Mutating a minibinder against a Campylobacteraceae cell division protein

A phenylalanine stood out at one end of the binding site on this target, a cell division protein from Campylobacteraceae. From its aromatic ring, a helical stretch of leucines and valines ran back toward a group of acidic residues. All structures and outcomes here came from computational prediction, and real binding may differ.

Target sequence: MNQNEINDLMYEVSVLLEAVLYFAGVDKKYLRKAAEVYVEMIDEALDDKDLKGVDEVIEVVKFLKADHPEFFKK

Starting binder, 78 residues: NNNSDRELVAELAKRLIRIAEAALEQAKEMGDPEAAERLRDIISRLESAYRQGDDASTVLEIARELRPVVFGLIRAMQ

Predicted structure:
Amino acid sequence: MNQNEINDLMYEVSVLLEAVLYFAGVDKKYLRKAAEVYVEMIDEALDDKDLKGVDEVIEVVKFLKADHPEFFKK
Amino acid sequence: NNNSDRELVAELAKRLIRIAEAALEQAKEMGDPEAAERLRDIISRLESAYRQGDDASTVLEIARELRPVVFGLIRAMQ
Repeated sequence: MNQNEINDLMYEVSVLLEAVLYFAGVDKKYLRKAAEVYVEMIDEALDDKDLKGVDEVIEVVKFLKADHPEFFKK
Repeated sequence: NNNSDRELVAELAKRLIRIAEAALEQAKEMGDPEAAERLRDIISRLESAYRQGDDASTVLEIARELRPVVFGLIRAMQ
């Protein structure tokens, strides 16, 4: 398995997560930090809930907005 | 480790499916049926890659197709 391709894939996922957070109302200056916190809180936010697809994203964003309202546009 | 790499690629593919589904909802809200149709195709291909345990090269190609669709939606929002 090519390590460069894995690193490139990780980069693309990171960029695309930032884009989704932008859709959710995260201020451009906080996108990188918000994406980092998003990944860190996935387990807590989902807590074995049976969520699928966009509902998982919506749920993690709810936790993100509650913990870090300063990341979001007013 | 080859097993560790395979697990990471599968997790990244699953993450991309979630991202693409969020983008699909955004395309629907914006009334962009062409983007929505493209996103459904991308989601189907990501799901197939995930189920088959496809390698990083395959998943990366799909991610690179996803990126311009998502960024096109961002440009349309501005």

The binder faced the target with its first and third helices. Each design was made by mutating the incumbent, the best binder up to that point, and was compared with it.

The first design combined Leu8Phe + Leu16Phe + Gln26Met in helix 1. Binder Leu8 had grazed target Ile6 and Met10, binder Leu16 had rested on target Val13, and binder Gln26 on target Phe23. The combination was expected to reduce affinity greatly and was dropped. It could not be placed on the target with confidence, leaving no contacts to interpret.

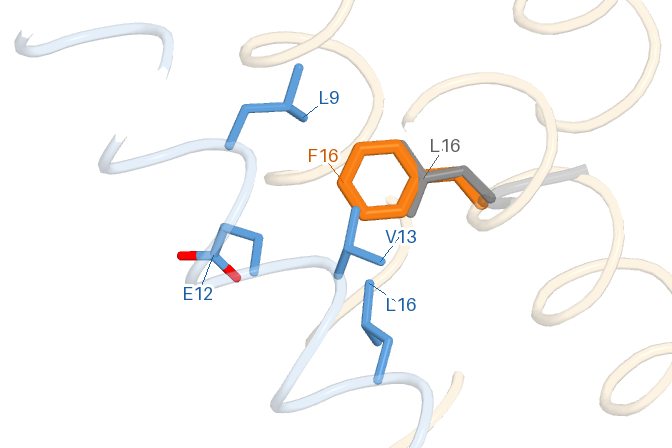
Leu16Phe laid onto the earlier pose, with the old side chain in gray, the new one in orange, and target Leu9, Glu12, Val13 and Leu16 in blue. The close-ups each come from a single predicted structure, whose polar contacts are dashed; a bond that most other predictions lack is treated as absent in the text.

Ala23Trp enlarged a helix 1 residue that had only brushed target Phe23. It was expected to reduce affinity. The tryptophan reached target Ala19, Val20 and Phe23, but its neighbors lost their contacts with target Gly53, Val54 and Val20, suggesting that the bulky ring pushed this end of the helix away.

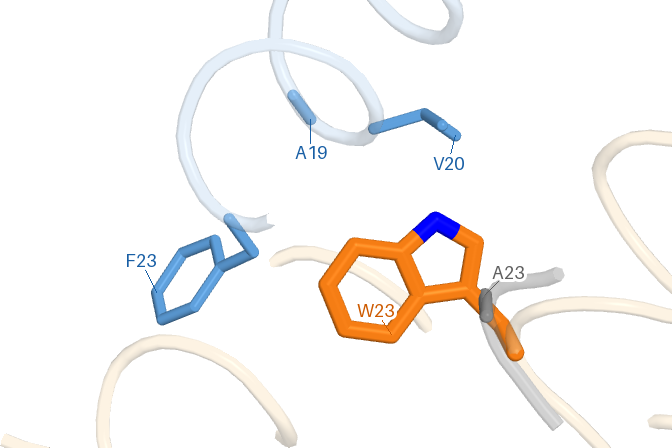
Ala23Trp with target Ala19, Val20 and Phe23.

Leu12Phe replaced a helix 1 leucine lying against target Leu9, Met10 and Val13. A large reduction in affinity was expected. The phenylalanine touched the same three residues, so the contacts did not explain the loss; a flat, rigid ring may have fitted this aliphatic patch less well.

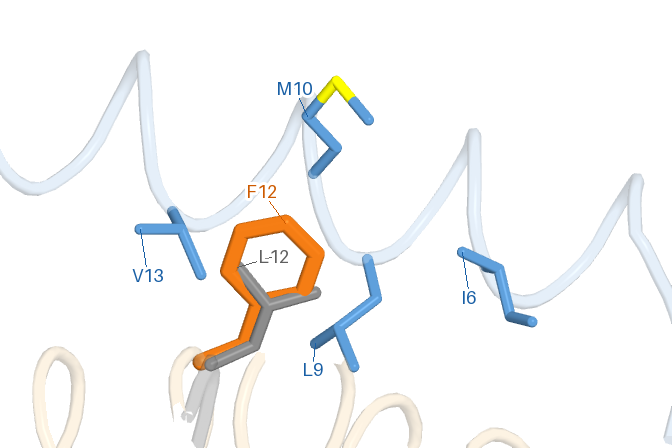
Leu12Phe with target Ile6, Leu9, Met10 and Val13.

Ile19Leu moved the branch point of a helix 1 side chain seated on target Leu16, Leu17 and Val20. This design was expected to enhance affinity and became the incumbent. Leucine kept those partners and added target Val57, while binder Glu21 gained a hydrogen bond to the backbone of target Val54. Some contacts elsewhere were lost, but the new shape probably let the helix settle better.

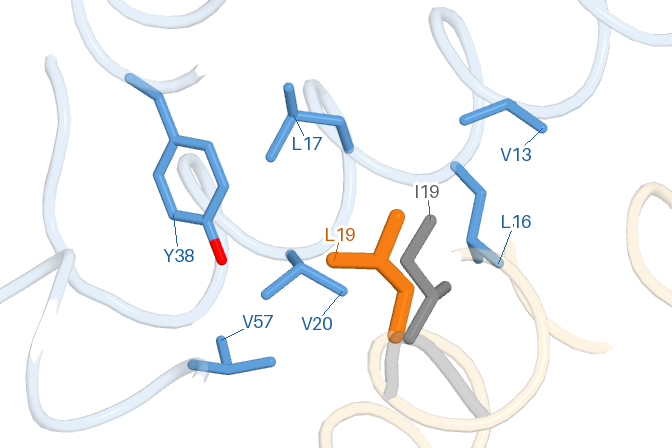
Ile19Leu with target Val13, Leu16, Leu17, Val20, Tyr38 and Val57.

In helix 3, Arg64Gln removed an arginine that formed a salt bridge with target Asp8 and leaned on target Glu12. Predicted affinity stayed about the same, and the arginine was retained. Glutamine merely grazed Glu12, so the bridge apparently added little, as is common for ion pairs exposed to water.

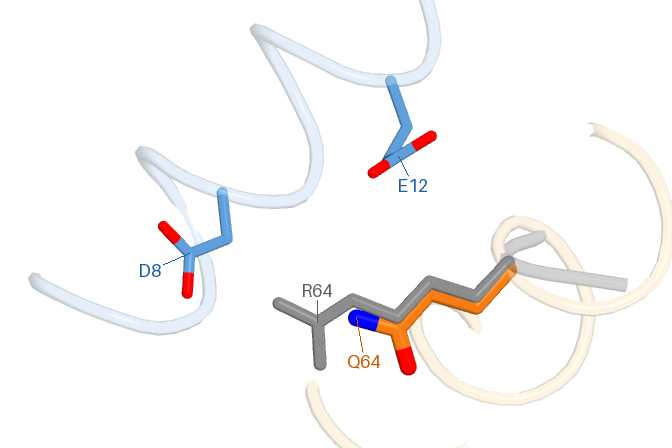
Arg64Gln with target Asp8 and Glu12.

Leu66Phe altered a helix 3 residue that scarcely reached target Leu16. The mutation was expected to enhance affinity and was carried forward with Ile19Leu. The ring now lay against that leucine, plausibly filling hydrophobic space the smaller side chain had left open. Binder Arg18 also gained a hydrogen bond to the backbone of target Gly53.

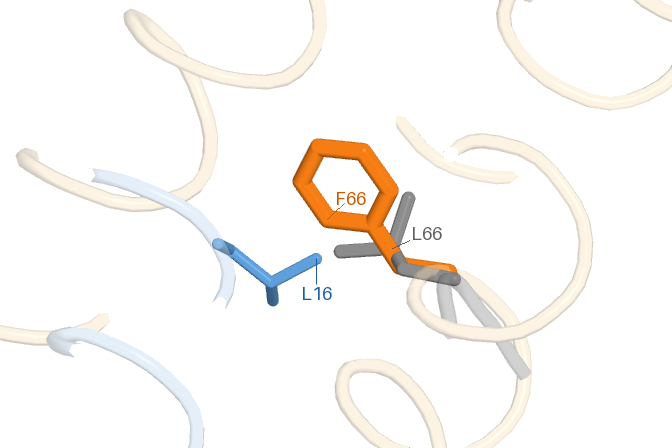
Leu66Phe with target Leu16.

Ala23Thr returned to the binder alanine at the edge of target Phe23. No appreciable change in affinity was expected, and the incumbent stood. Threonine only skimmed target Val20 and Phe23. Taken with the tryptophan result, this suggested room for a small side chain but little to gain from it.

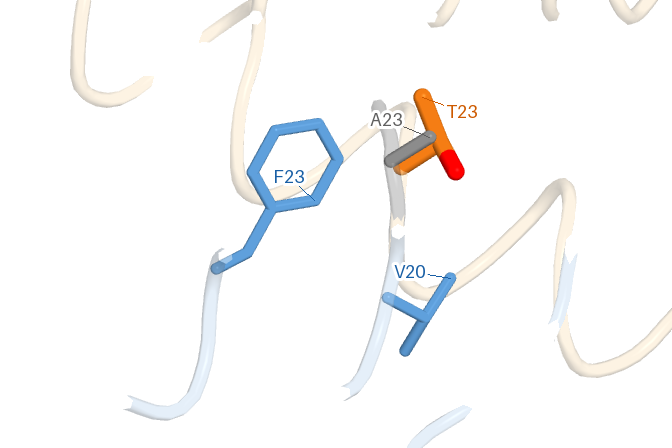
Ala23Thr with target Val20 and Phe23.

Leu12Val + Val59Ile + Met77Leu changed hydrophobic residues on both contact helices. Binder Leu12 had covered target Leu9, Met10 and Val13, binder Val59 had met target Leu9, and binder Met77 target Tyr22 and Phe23. Together the mutations were expected to reduce affinity. The isoleucine kept its partner, but the valine reached only Leu9 and the new leucine only Phe23. Lost hydrophobic coverage was a likely cause, though no single mutation could be blamed.

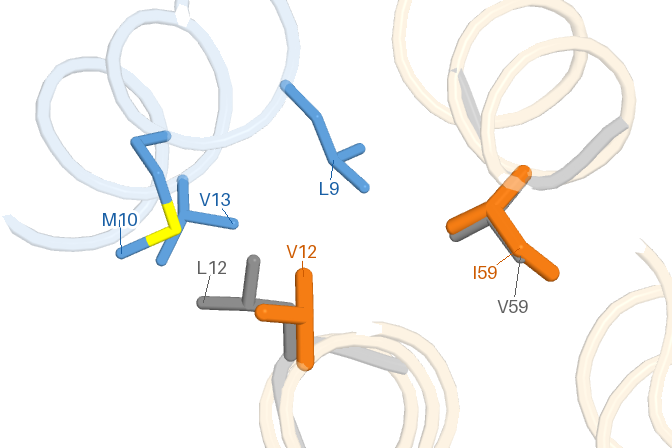
Leu12Val and Val59Ile with target Leu9, Met10 and Val13.

Leu16Phe + Glu21Phe + Phe71Val came next. Binder Leu16 had touched target Val13, and binder Phe71 target Val15; binder Glu21 had lain on target Gly53 and Val54, hydrogen bonding to the latter's backbone. Reduced affinity was expected. The ring at position 16 spread over target Glu12, Val13 and Leu16, but position 21 lost its hydrogen bond and position 71 had no stable partner. Those losses may have outweighed the added packing.

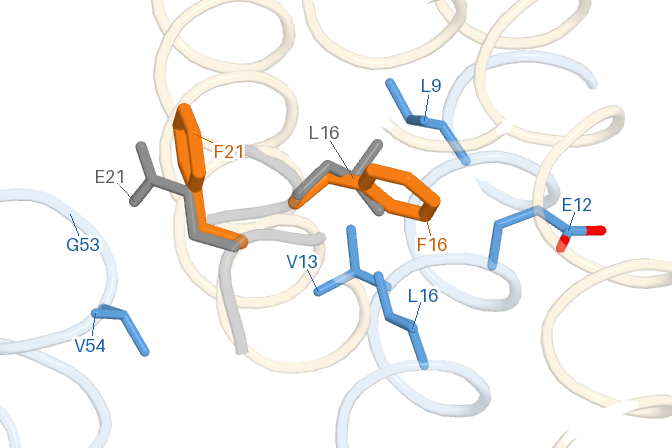
Leu16Phe and Glu21Phe with target Leu9, Glu12, Val13, Leu16, Gly53 and Val54.

Arg67Tyr replaced the helix 3 arginine that formed a salt bridge with target Glu12. It was expected to reduce affinity sharply, and no reliable bound arrangement emerged. This charge pair may have mattered more than the one at binder position 64, although poor accommodation of the tyrosine ring was also possible.

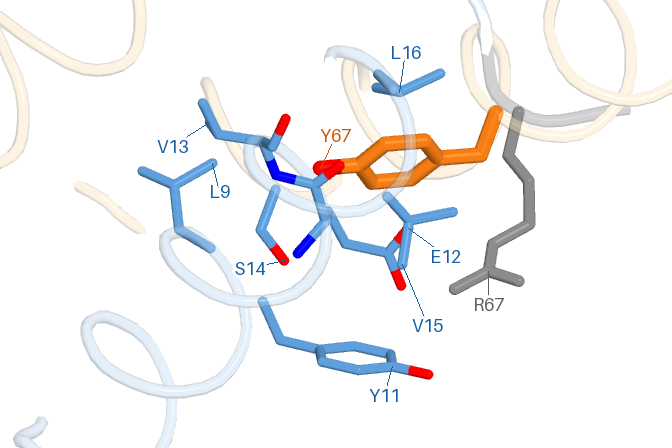
Arg67Tyr laid onto the earlier pose, with target Glu12 and its neighbors, including Tyr11, Val15 and Leu16.

In Leu19Arg + Ala22Asn + Ser57Lys, the outgoing leucine had sat on target Leu16, Leu17 and Val20, the alanine on target Val20, and the serine just within reach of target Glu5. The set was expected to reduce affinity greatly. All those partners remained, and the arginine even hydrogen bonded to the backbone of target Val13. Burying a charge among hydrophobic residues could have been costly, but that mutation was not tested alone.

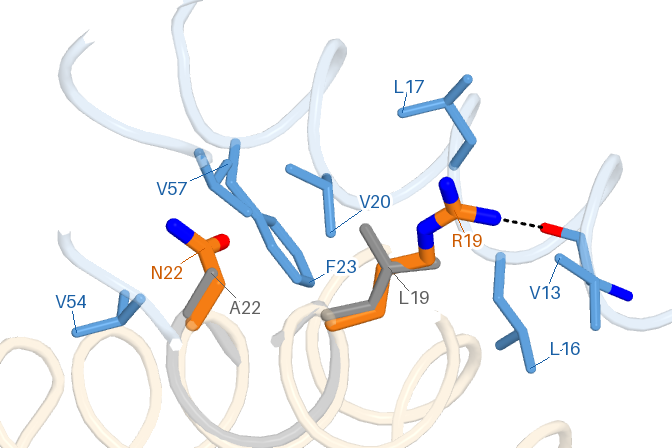
Leu19Arg and Ala22Asn with target Val13, Leu16, Leu17, Val20, Phe23, Val54 and Val57.

Gln26Met, this time alone, changed the helix 1 glutamine resting on target Phe23. The expected result was a steep reduction in affinity. Methionine still met the ring, but binder Arg18 and Glu21 lost their hydrogen bonds to the backbone of target Gly53 and Val54. Contacts appeared elsewhere, hinting at an unfavorable shift in how the binder sat.

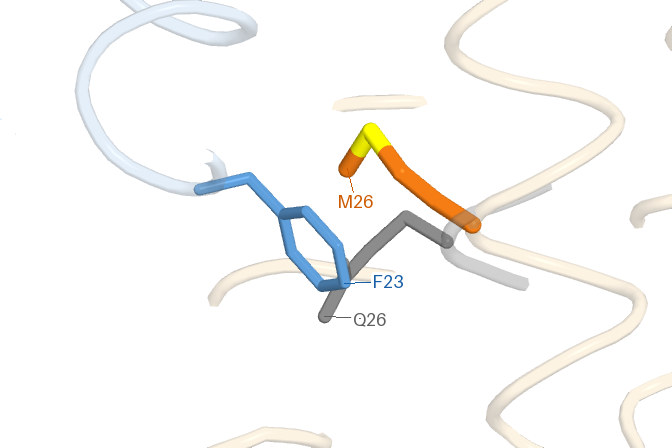
Gln26Met with target Phe23.

Gln26Tyr put an aromatic ring in place of the same glutamine beside target Phe23. It was expected to reduce affinity, though less than methionine. Tyrosine contacted target Phe23 and Ala24 with nothing lost elsewhere, so the contacts offered no explanation. Both results were consistent with a preference for a more polar side chain here.

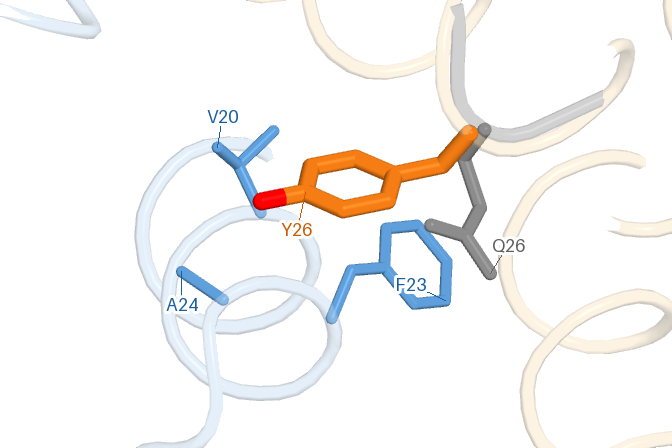
Gln26Tyr with target Val20, Phe23 and Ala24.

Arg18Asn + Ala36Gln + Val70Ala placed a mutation in each helix. The arginine had formed a salt bridge with target Glu56 and a hydrogen bond to the backbone of target Gly53. The alanine had no stable target contact, and the valine had pressed on target Leu16, Ala19 and Phe23. This design was expected to enhance affinity, and all three mutations entered the incumbent. Asparagine stayed against Gly53 and hydrogen bonded to Glu56, while binder Lys14 took over the salt bridge. Binder Gln36 stayed clear of the target, and binder Ala70 only grazed the valine's former partners. The rearranged polar network may have helped, but the credit could not be assigned to one mutation.

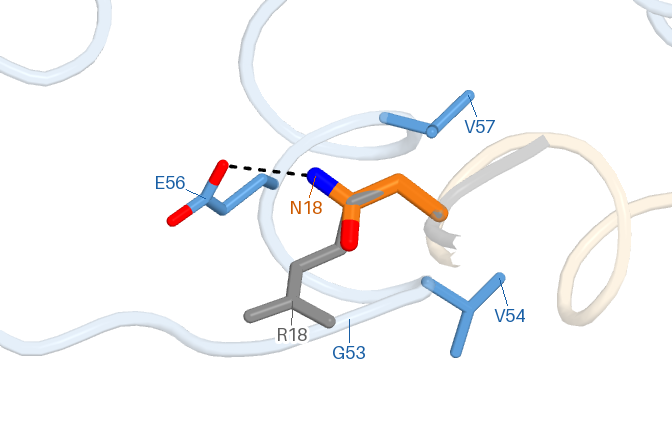
Arg18Asn with target Gly53, Val54, Glu56 and Val57.

Val59Ile + Ala63Met + Phe71Asp altered helix 3 residues that had contacted target Leu9, Glu12 and Val15, respectively. Greatly reduced affinity was expected. The first two positions kept their partners, but the aspartate let go of Val15, and the salt bridges from binder Lys14 and Arg64 disappeared. Trading a hydrophobic contact for a negative charge near an acidic target helix was one plausible cause.

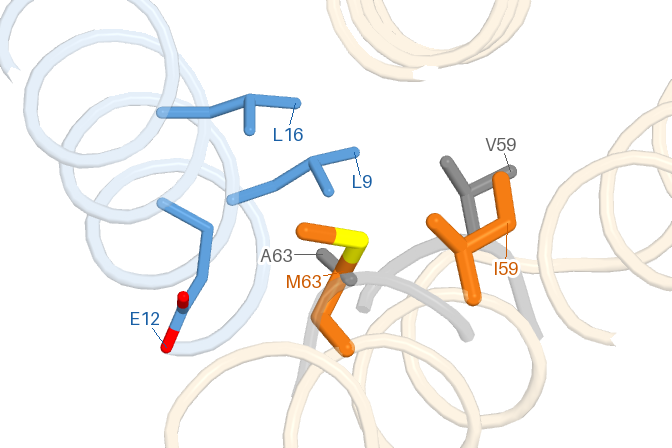
Ala63Met and Val59Ile with target Leu9, Glu12 and Leu16.

Arg15Met + Gln26Glu + Thr58Val replaced an arginine lying on target Val13, the glutamine on target Phe23, and a helix 3 threonine with no lasting target contact. Affinity was expected to be essentially unchanged, and the set was not adopted. Methionine extended to target Leu17 and Tyr38, and the valine stayed off the target. Glutamate, polar and shaped like glutamine, remained on Phe23 and seemed tolerated, although opposing effects could have cancelled.

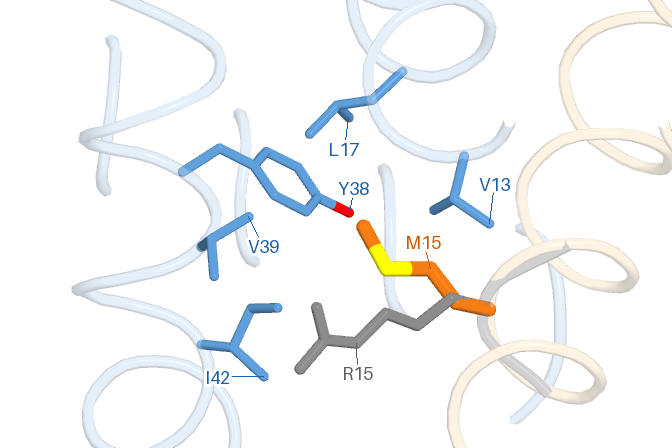
Arg15Met with target Val13, Leu17, Tyr38, Val39 and Ile42.

Ser57His enlarged the helix 3 serine that lightly touched target Glu5. It made little difference to predicted affinity, so serine stayed. Histidine lay against Glu5 and hydrogen bonded to it, but at the rim of the site such a bond probably just replaced one with water.

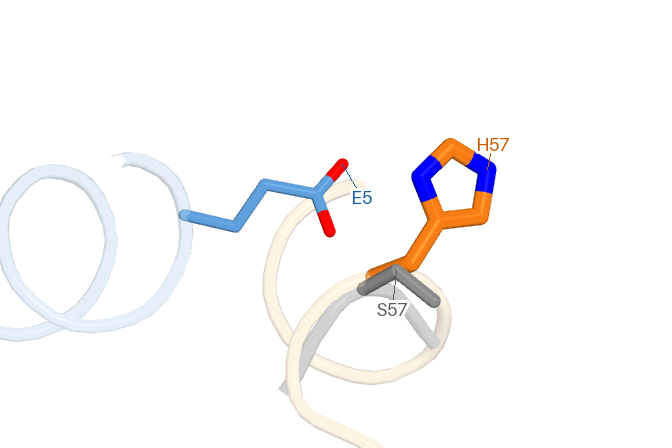
Ser57His with target Glu5.

Leu19Gln put an amide where the binder's leucine met target Leu16, Leu17 and Val20. Expected affinity held roughly level, and leucine was kept. Glutamine retained Leu17 and Val20 and hydrogen bonded to the backbone of target Val13. That bond may have offset the lost packing without the cost of burying a charge, as arginine would have had to.

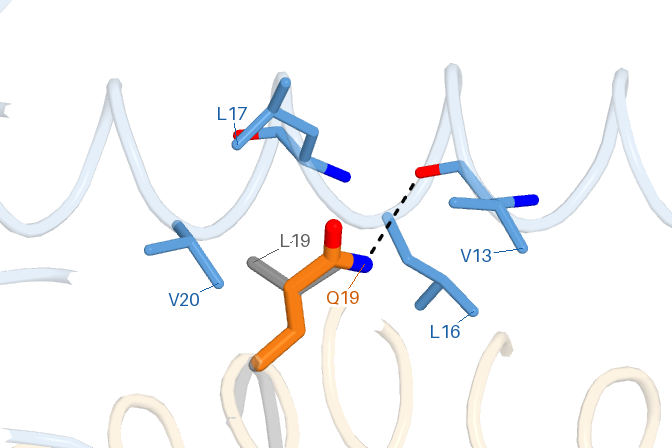
Leu19Gln with target Val13, Leu16, Leu17 and Val20.

Asp5Asn neutralized a residue early in helix 1 that leaned on target Ile6. It was expected to leave affinity much as it was, and the incumbent remained. Asparagine made the same contact, which suggested that the charge was unimportant.

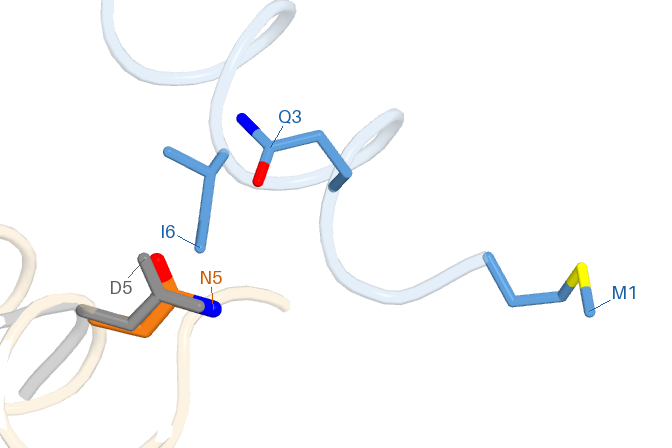
Asp5Asn with target Met1, Gln3 and Ile6.

The best design overall carried Arg18Asn + Ile19Leu + Ala36Gln + Leu66Phe + Val70Ala. These mutations were expected to enhance affinity greatly over the starting binder, and the interface was predicted with confidence.

Final binder: NNNSDRELVAELAKRLINLAEAALEQAKEMGDPEAQERLRDIISRLESAYRQGDDASTVLEIAREFRPVAFGLIRAMQ

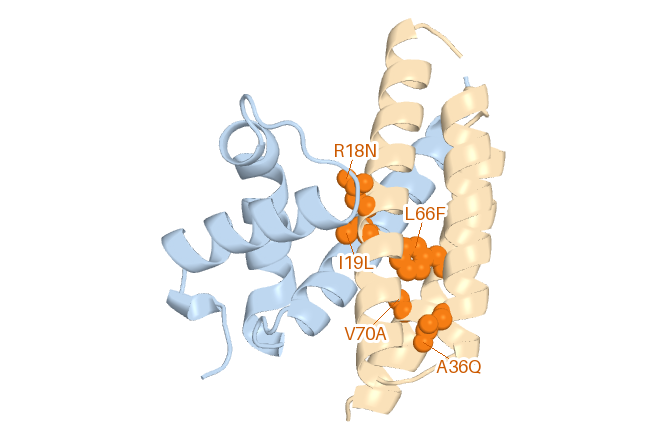
The final complex, with the target in pale blue, the binder in pale orange, and side chains that differ from the start as orange spheres.

The predictions favored a binder that covered the target's hydrophobic stretch with closely fitted side chains. That meant leucine at binder position 12 against target Leu9, Met10 and Val13, leucine or glutamine at 19 against target Leu17 and Val20, and phenylalanine at 66 against target Leu16. Binder Phe71 on target Val15 and binder Met77 on target Tyr22 and Phe23 also seemed worth keeping, though they were changed only in combinations.

Around that core, the predictions favored arginine at binder position 67 opposite target Glu12, a small residue at binder position 23, and glutamine or perhaps glutamate at 26. The best design also met target Gly53, Val54 and Glu56 with polar side chains at binder positions 14, 18 and 21. The changes to avoid were aromatic rings at binder positions 12, 23, 26 and 67, methionine at 26 and, less certainly, charges at 19 or 71. Extra contacts alone were a poor guide to predicted affinity.